Engineer: The target is a hemerythrin domain-containing protein from Caulobacteraceae, possibly just one domain of it: MSAAELFEDARWRETPALIELVLERFHAVHRQEFPEAQRLAEAVERQHTTHEACPIGLLDLLALIADELEHHQQKEEVVLFPLMLAGGHPMISGPIQRMLMDHHDLELQLAEMIHLTQAFQAPVDACSKWRHLYKACAKLHADLSLHMKIENELLFPRFAQERAA

The starting design is a 68-residue minibinder: RRRRRDRRDRRRRRKRRRRRRLLKFAERMLKRMKKKIDSFGDDDDPYEKAFAKQAYPAVKEAFEKLKR

The predicted pose of the binder on its target:
């Protein structure tokens, strides 16, 4: 299923089903995929340290993203999503704004990942492990971008306007 | 006649199945929320700690109403 098809599927989901999608297709999947990307980055940086295209700092960046993403996802899973399932809360805009700030920071980190990997373009002489690393990073980037888009454009807006009245 | 009744019965079964899924989902979330609140320590963000503790009774009450 393409990103566009998944976004359209998400658009039509009732809130409980949309939260389940976010948890299963994104939160759980990110947790599964980051450790392998980190292992690949460690190996590539170690084995190719002197290569001019070596993505020096990519392991540290992936580790930072994974750590901050875990903290961010727990804030959503522990408080924000239960509040949304409960039908909202008069003060829900505070946590939502904090989540949007986290998303903005993540977008900056994803831009750095593009920089370090030259837009996921491995050099012509890259080994298979290096090519696999960049495919894993590209998938993480695409998934995180769609995850944030679904939350920003479909989920969070369902709760953002209640205080205007 | 019989096809209209069967279609209505299928809708009712889907609705009941969705409700059971919702109730199980809500129960799991409430348990996780309580467990996290009980595990908060000094290293956790004070705002997140305070907000979660404040929000828990409201979430619990809403989910109890869902069971009715």
């Amino acid at each position: 299923m393409s990103a566009a098809e998944l976004f359209e599927d998400a658009r039509w989901r009732e809130t409980p089903a949309l939260i389940e999608l976010v948890l299963e297709r994104f939160h759980a999947v990110h947790r599964q995929e980051f450790p392998e990307a980190q292992r690949l980055a460690e190996a590539v940086e170690r084995q190719h340290t002197t290569h001019e295209a070596c993505p020096i700092g990519l392991l540290d960046l992936l580790a930072l993203i994974a750590d901050e993403l875990e903290h961010h996802q727990q804030k959503e899973e522990v408080v924000l999503f239960p509040l949304m399932l409960a039908g909202g809360h008069p003060m829900i805009s505070g946590p939502i704004q904090r989540m949007l700030m986290d998303h903005h920071d993540l977008e900056l980190q994803l831009a750095e990942m593009i920089h370090l990997t030259q837009a996921f373009q491995a050099p012509v002489d890259a080994c298979s492990k290096w090519r696999h690393l960049y495919k894993a990073c590209a998938k993480l980037h695409a998934d995180l971008s769609l995850h944030m888009k679904i939350e920003n454009e479909l989920l969070f807006p369902r709760f953002a306007q209640e205080r205007a009245a | 006649r019989r096809r209209r009744r069967d279609r209505r019965d299928r809708r009712r079964r889907r609705k009941r199945r969705r409700r059971r899924r919702l109730l199980k989902f809500a129960e799991r979330m409430l348990k996780r929320m309580k467990k996290k609140i009980d595990s908060f320590g000094d290293d956790d963000d004070p705002y997140e700690k305070a907000f979660a503790k404040q929000a828990y009774p409201a979430v619990k009450e809403a989910f109890e109403k869902l069971k009715r």

How does it sit?

Analyst: The structures and binding effects here, however plausible, are computed and not measured. Two binder helices lie across a largely helical surface. On the first, F25, M29 and M33 meet a hydrophobic patch that includes the target's L23, V79, F81, P82 and L85. On the second, F51 rests against the target's V79, L83, M91 and P95. Salt bridges join the binder's R21, R32, D45 and E48 to the target's E20, E77, R98 and K75, respectively. This design is our reference until another beats it.

Engineer: So if I introduce M29Q/A62Y, does binding go down?

Analyst: Yes, it is predicted to drop. M29 lies against the target's F81, P82 and L85, whereas the polar Q29 sits by E77, V78 and P82. Y62 keeps the alanine's contact with the target's A86 and adds L85. The binder's F25 loses the target's I19 and E20, though it gains E77. Neither mutation can be blamed alone.

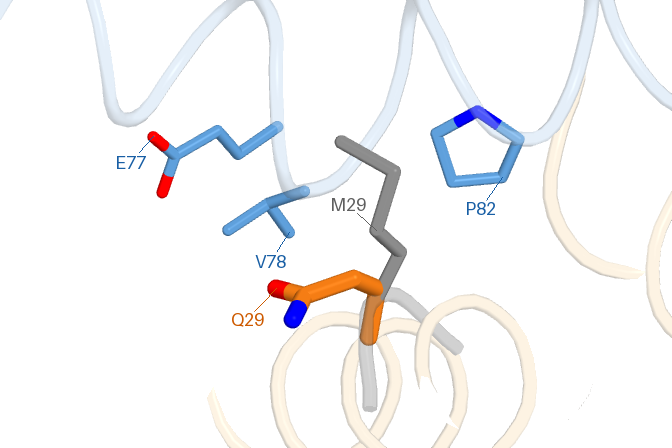
M29Q by the target's E77, V78 and P82, with the old side chain gray, the new one orange and target residues blue. Here and below, any dashes link polar atoms that lie close in one sampled model; the text counts only contacts that most of the models share.

Engineer: Would L22F/E48Y/V59F be a step backward?

Analyst: Yes, predicted binding worsens sharply, and no reliable placement emerges. In the reference, L22 touches the target's P16, E48 pairs with K75, and V59 meets P82 and L83. Three aromatic rings may crowd the interface, and tyrosine cannot supply glutamate's charge.

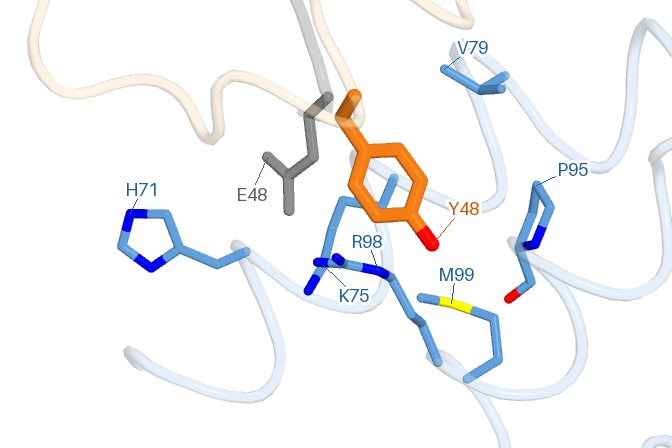
E48Y, with target residues including K75, V79 and R98.

Engineer: After L22A/Y47M, is binding going down?

Analyst: Yes, far down in the prediction, with the binder's position left uncertain. Alanine shortens the side chain that reaches the target's P16, and methionine removes the ring lying against its R98. Either loss could matter.

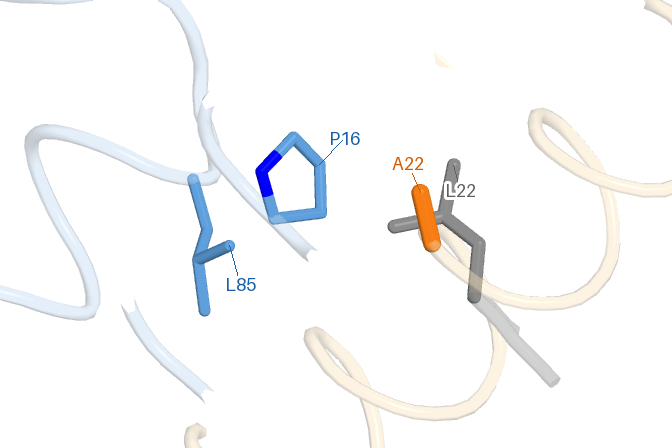
L22A, with the target's P16 and L85.

Engineer: Is R32Y/D45L/F51I an upgrade over the reference?

Analyst: No, it's a predicted downgrade. Y32 touches the target's E77 and V78 but lacks arginine's salt bridge to E77. L45 gives up the bridge to the target's R98 and brushes K75, whose own bridge to the binder's E48 breaks. The smaller I51 keeps the target's V79 and P95 but loses L83 and M91. Both charge pairing and hydrophobic coverage suffer.

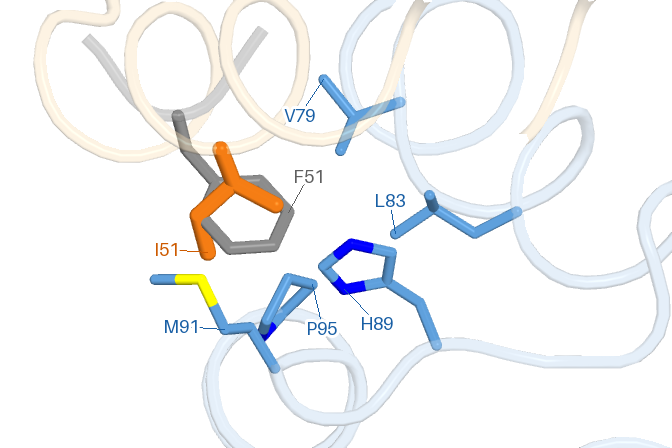
F51I amid the target's V79, L83, M91 and P95.

Engineer: Is the M29Q/R32K variant a weaker or stronger partner?

Analyst: Stronger, the prediction suggests, so it becomes the reference. Q29 again trades the target's F81 and L85 for E77 and V78. K32 drops the salt bridge to the target's E77 and only grazes Q74 and V78. The binder shifts, bringing its R18 against the target's P16 and A17 and pairing its K15 with E14. The gain may come from that repositioning, since the mutated residues' own contacts don't explain it.

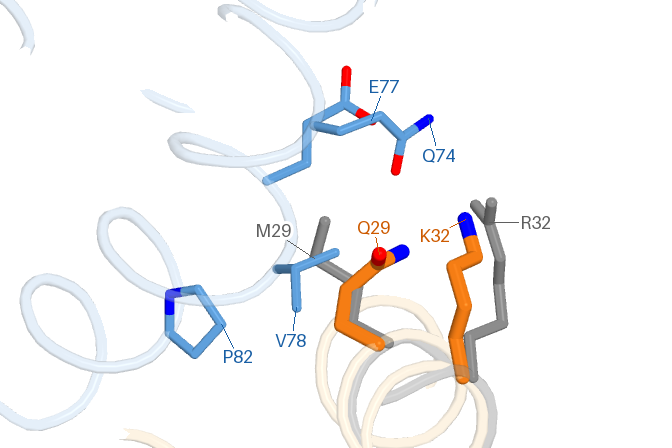
M29Q/R32K beside the target's Q74, E77, V78 and P82, with the old binder overlaid on the new pose.

Engineer: If I add L22I/A58K/A62Y, does binding go down?

Analyst: No, predicted binding goes up, and this is the new reference. I22 keeps leucine's contact with the target's L85 but releases P16. Where A58 touches the target's H89 and M91, the longer K58 hydrogen-bonds to the backbone of G88, in a loop. Position 62 moves from the target's L83 to L85 and A86, and the binder's F25 gains P82 and L85.

The hydrogen bond and fuller cover of the target's L85 plausibly help. Still, M29Q and A62Y lose as a pair on the starting design, so their value seems to depend on the mutations around them.

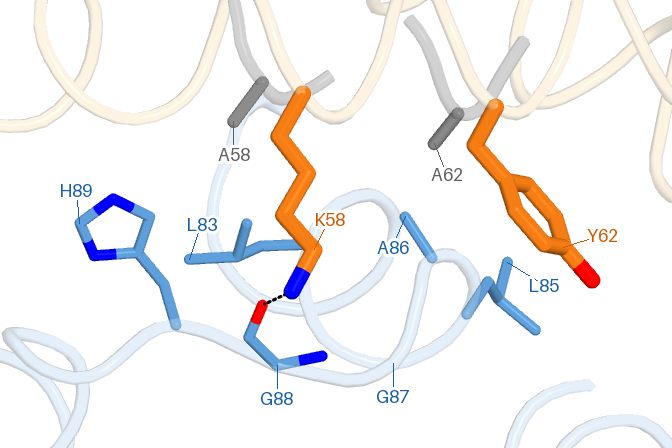
A58K/A62Y near the target's L85, A86 and G88, with the old binder overlaid on the new pose.

Engineer: Would R18L/A52L set the binder back?

Analyst: Yes, modelled binding worsens. L18 still touches the target's P16 and A17 and removes a like-charge encounter with R13, but it cannot keep arginine's salt bridge to E20. L52 presses against the target's V79, which alanine only skims. Meanwhile the binder's M33 loses that valine, and its D45 and Y47 lose the target's R98, so the extra bulk may displace useful contacts.

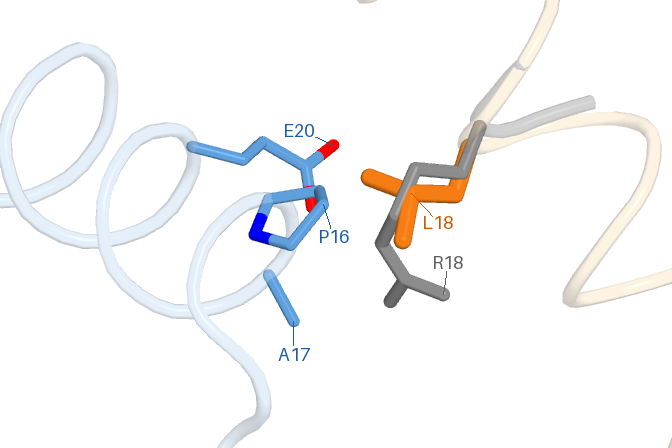
R18L next to the target's P16, A17 and E20.

Engineer: With R2P/M33L/K67E, does binding fall?

Analyst: Yes, it is predicted to fall a long way. Positions 2 and 67 make no lasting target contact before or after. M33 spans the target's V78 and V79, while the shorter, branched L33 reaches only V78. The binder's E48 also loses the target's K75, and its F51 loses L80. Methionine's reach may matter, though these small changes hardly explain so large a fall.

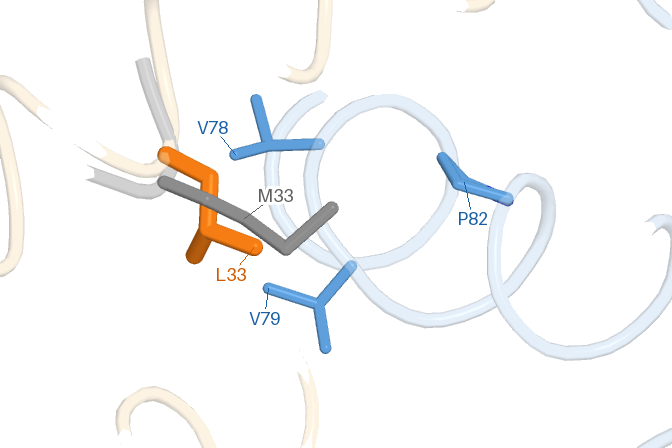
M33L, with the target's V78, V79 and P82.

Engineer: Does F25P/Y47F improve on the reference?

Analyst: No, it's a large predicted downgrade. F25 nestles among the target's L23, E77, F81, P82 and L85; P25 holds none of them, and proline tends to disrupt a helix. Nearby, the binder's R18 loses the target's P16 and A17. F47 keeps tyrosine's contacts with the target's P95 and R98 and adds G94, so F25P is the likelier cause.

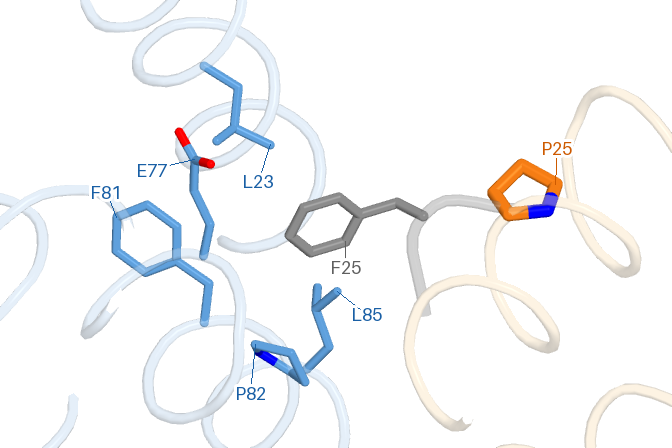
F25P, with the target's L23, E77, F81, P82 and L85.

Engineer: Does R18L/P46A/Q54E make a weaker or stronger partner?

Analyst: Weaker, by the prediction. L18 again forfeits the salt bridge to the target's E20, and position 46 stays off the interface. Q54 rests on the target's M91, but the charged E54 leaves it and just brushes H89. The binder's F51 also loses the target's L80 and M91, which suggests a looser second helix.

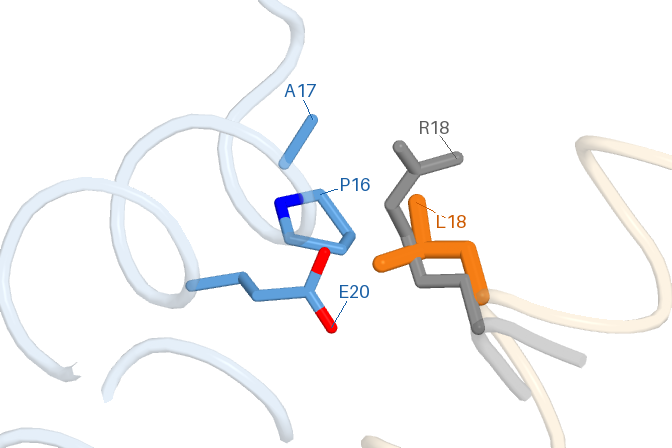
R18L beside the target's P16, A17 and E20.

Engineer: So if I introduce R21Q/Y47Q/A55L, does binding drop?

Analyst: Yes, steeply in the model, which finds no dependable arrangement. Q21 lacks the charge that pairs R21 with the target's E20, and Q47 lacks the ring that covers P95 and R98. A55 already touches the target's L83, so leucine may not fit. These effects can't be separated.

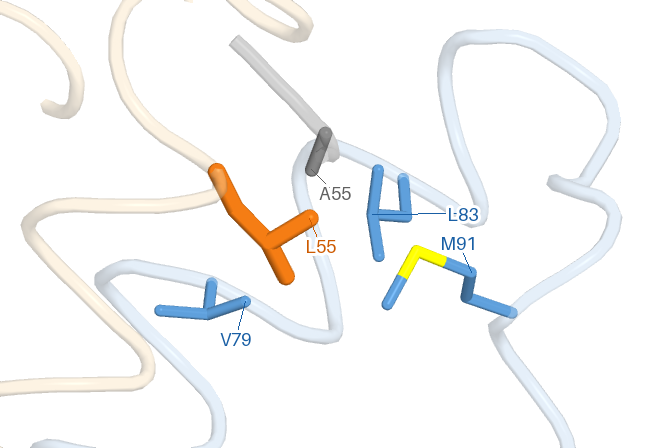
A55L, with the target's V79, L83 and M91.

Engineer: Would R4P/A50K be a step backward?

Analyst: No, predicted binding more or less stands still, and the reference stays. Neither position engages the target consistently, before or after. Even proline seems tolerated this close to the start of the first helix.

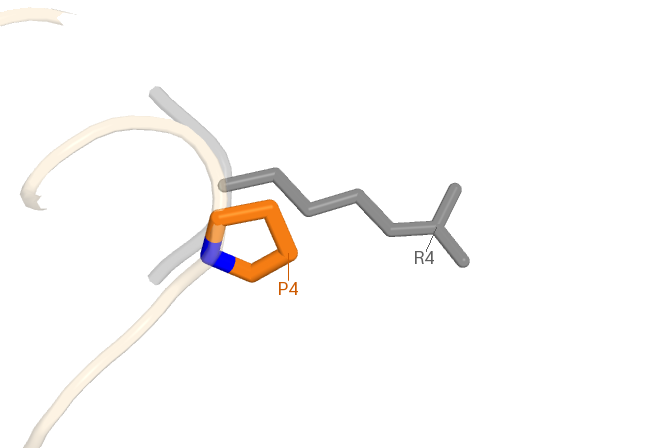
R4P, with no target residue near enough to draw.

Engineer: After K32R/Y47D/K58A, is binding going down?

Analyst: Yes, it is expected to go far down, and the binder has no trustworthy placement. This reverses two adopted mutations, replacing the lysine against the target's V78 and the one bonded to its G88. It also puts a short acid where tyrosine covers the target's P95 and R98, so the reversals aren't tested cleanly.

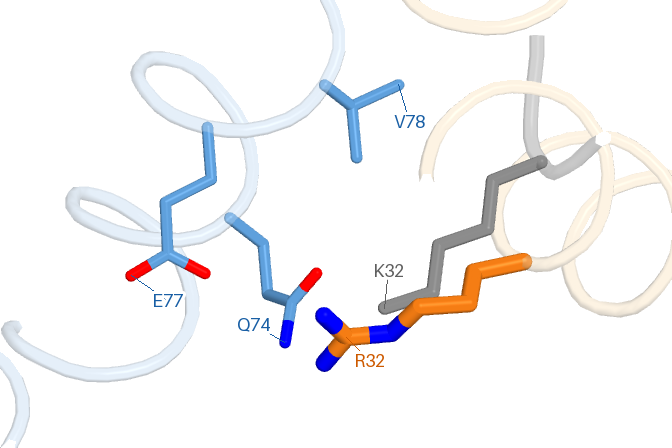
K32R near the target's Q74, E77 and V78.

Engineer: Is E48L/Q54H an upgrade?

Analyst: No, it's a severe predicted downgrade, with no convincing bound structure. E48 lies against the target's K75, and Q54 against its M91. Leucine removes a negative charge beside that lysine, and histidine is stiffer than glutamine; either might unsettle the second helix.

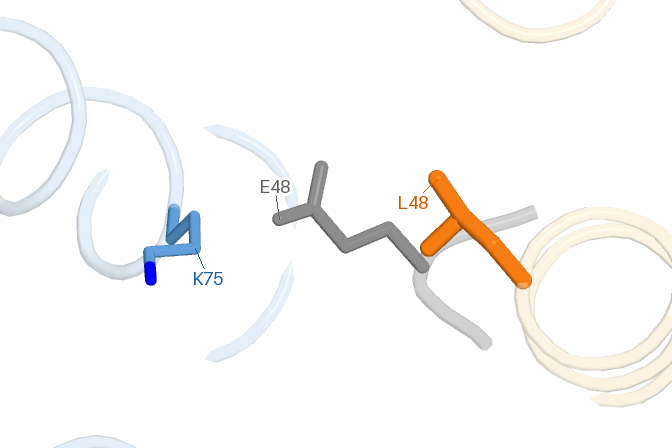
E48L by the target's K75, with the variant overlaid on the earlier design's pose.

Engineer: Is I22R/Q29H/E48N a weaker or stronger partner?

Analyst: Much weaker, the model suggests, and how it docks is unclear. R22 brings a charge where isoleucine meets the target's hydrophobic L85. H29 puts a ring where glutamine fits among the target's E77, V78 and P82. N48 is shorter than glutamate and neutral, probably a poorer match for the target's K75.

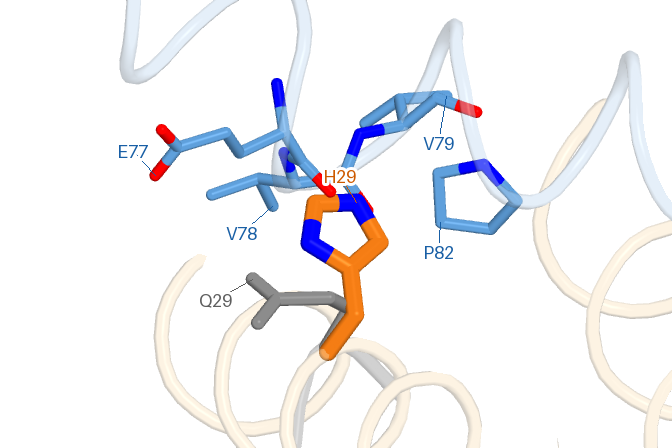
Q29H by the target's E77, V78 and P82, with the variant overlaid on the earlier design's pose.

Engineer: If I introduce R18L/M33L/Y47E, does binding go down?

Analyst: Yes, predicted binding drops a great deal. As before, L18 loses the salt bridge to the target's E20, and L33 loses V79. E47 forms a salt bridge with the target's R98 but gives up tyrosine's packing against P95 and R98. The binder's F51 and Q54 also lose the target's L80 and M91, respectively. The new charge pair apparently cannot offset all that.

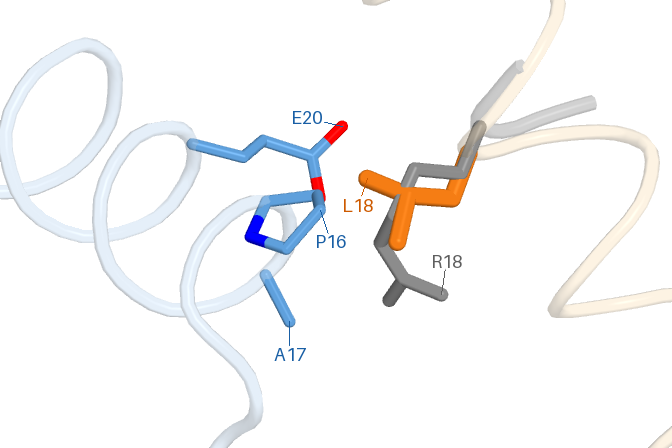
R18L, with the target's P16, A17 and E20.

Engineer: Which design comes out best overall?

Analyst: The one carrying L22I/M29Q/R32K/A58K/A62Y, which has a confidently modelled interface and is predicted to bind far better than the start. Its sequence is: RRRRRDRRDRRRRRKRRRRRRILKFAERQLKKMKKKIDSFGDDDDPYEKAFAKQAYPKVKEYFEKLKR

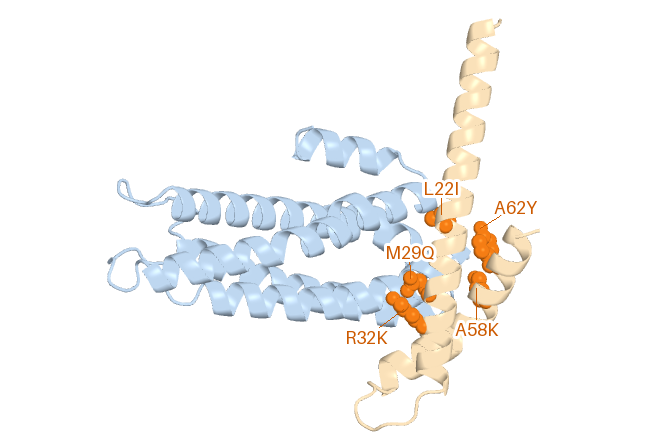
The whole final complex, with the target pale blue, the binder pale orange and side chains that differ from the start as orange spheres.

Engineer: What does this target want from a binder?

Analyst: The predictions favor hydrophobic cover from V78 to A86 of the target and across its M91 and P95. The binder's aromatic F25 and F51 anchor it, supported by I22, Y62 and F63 at the target's L85, a long M33 at V79, and compact A55 and V59 at L83. Q29 and K32 suit the edge near the target's V78 as a pair.

Around that core, they favor the binder's R18 and R21 facing the target's E20, an acidic D45 and aromatic Y47 at R98, E48 at K75, and K58 reaching the backbone of G88.

They disfavor proline at binder position 25, leucine at 18 or 33, and replacing Y47 or E48, even when a new salt bridge forms. Every mutation comes in a combination, so these single-position preferences remain inferences.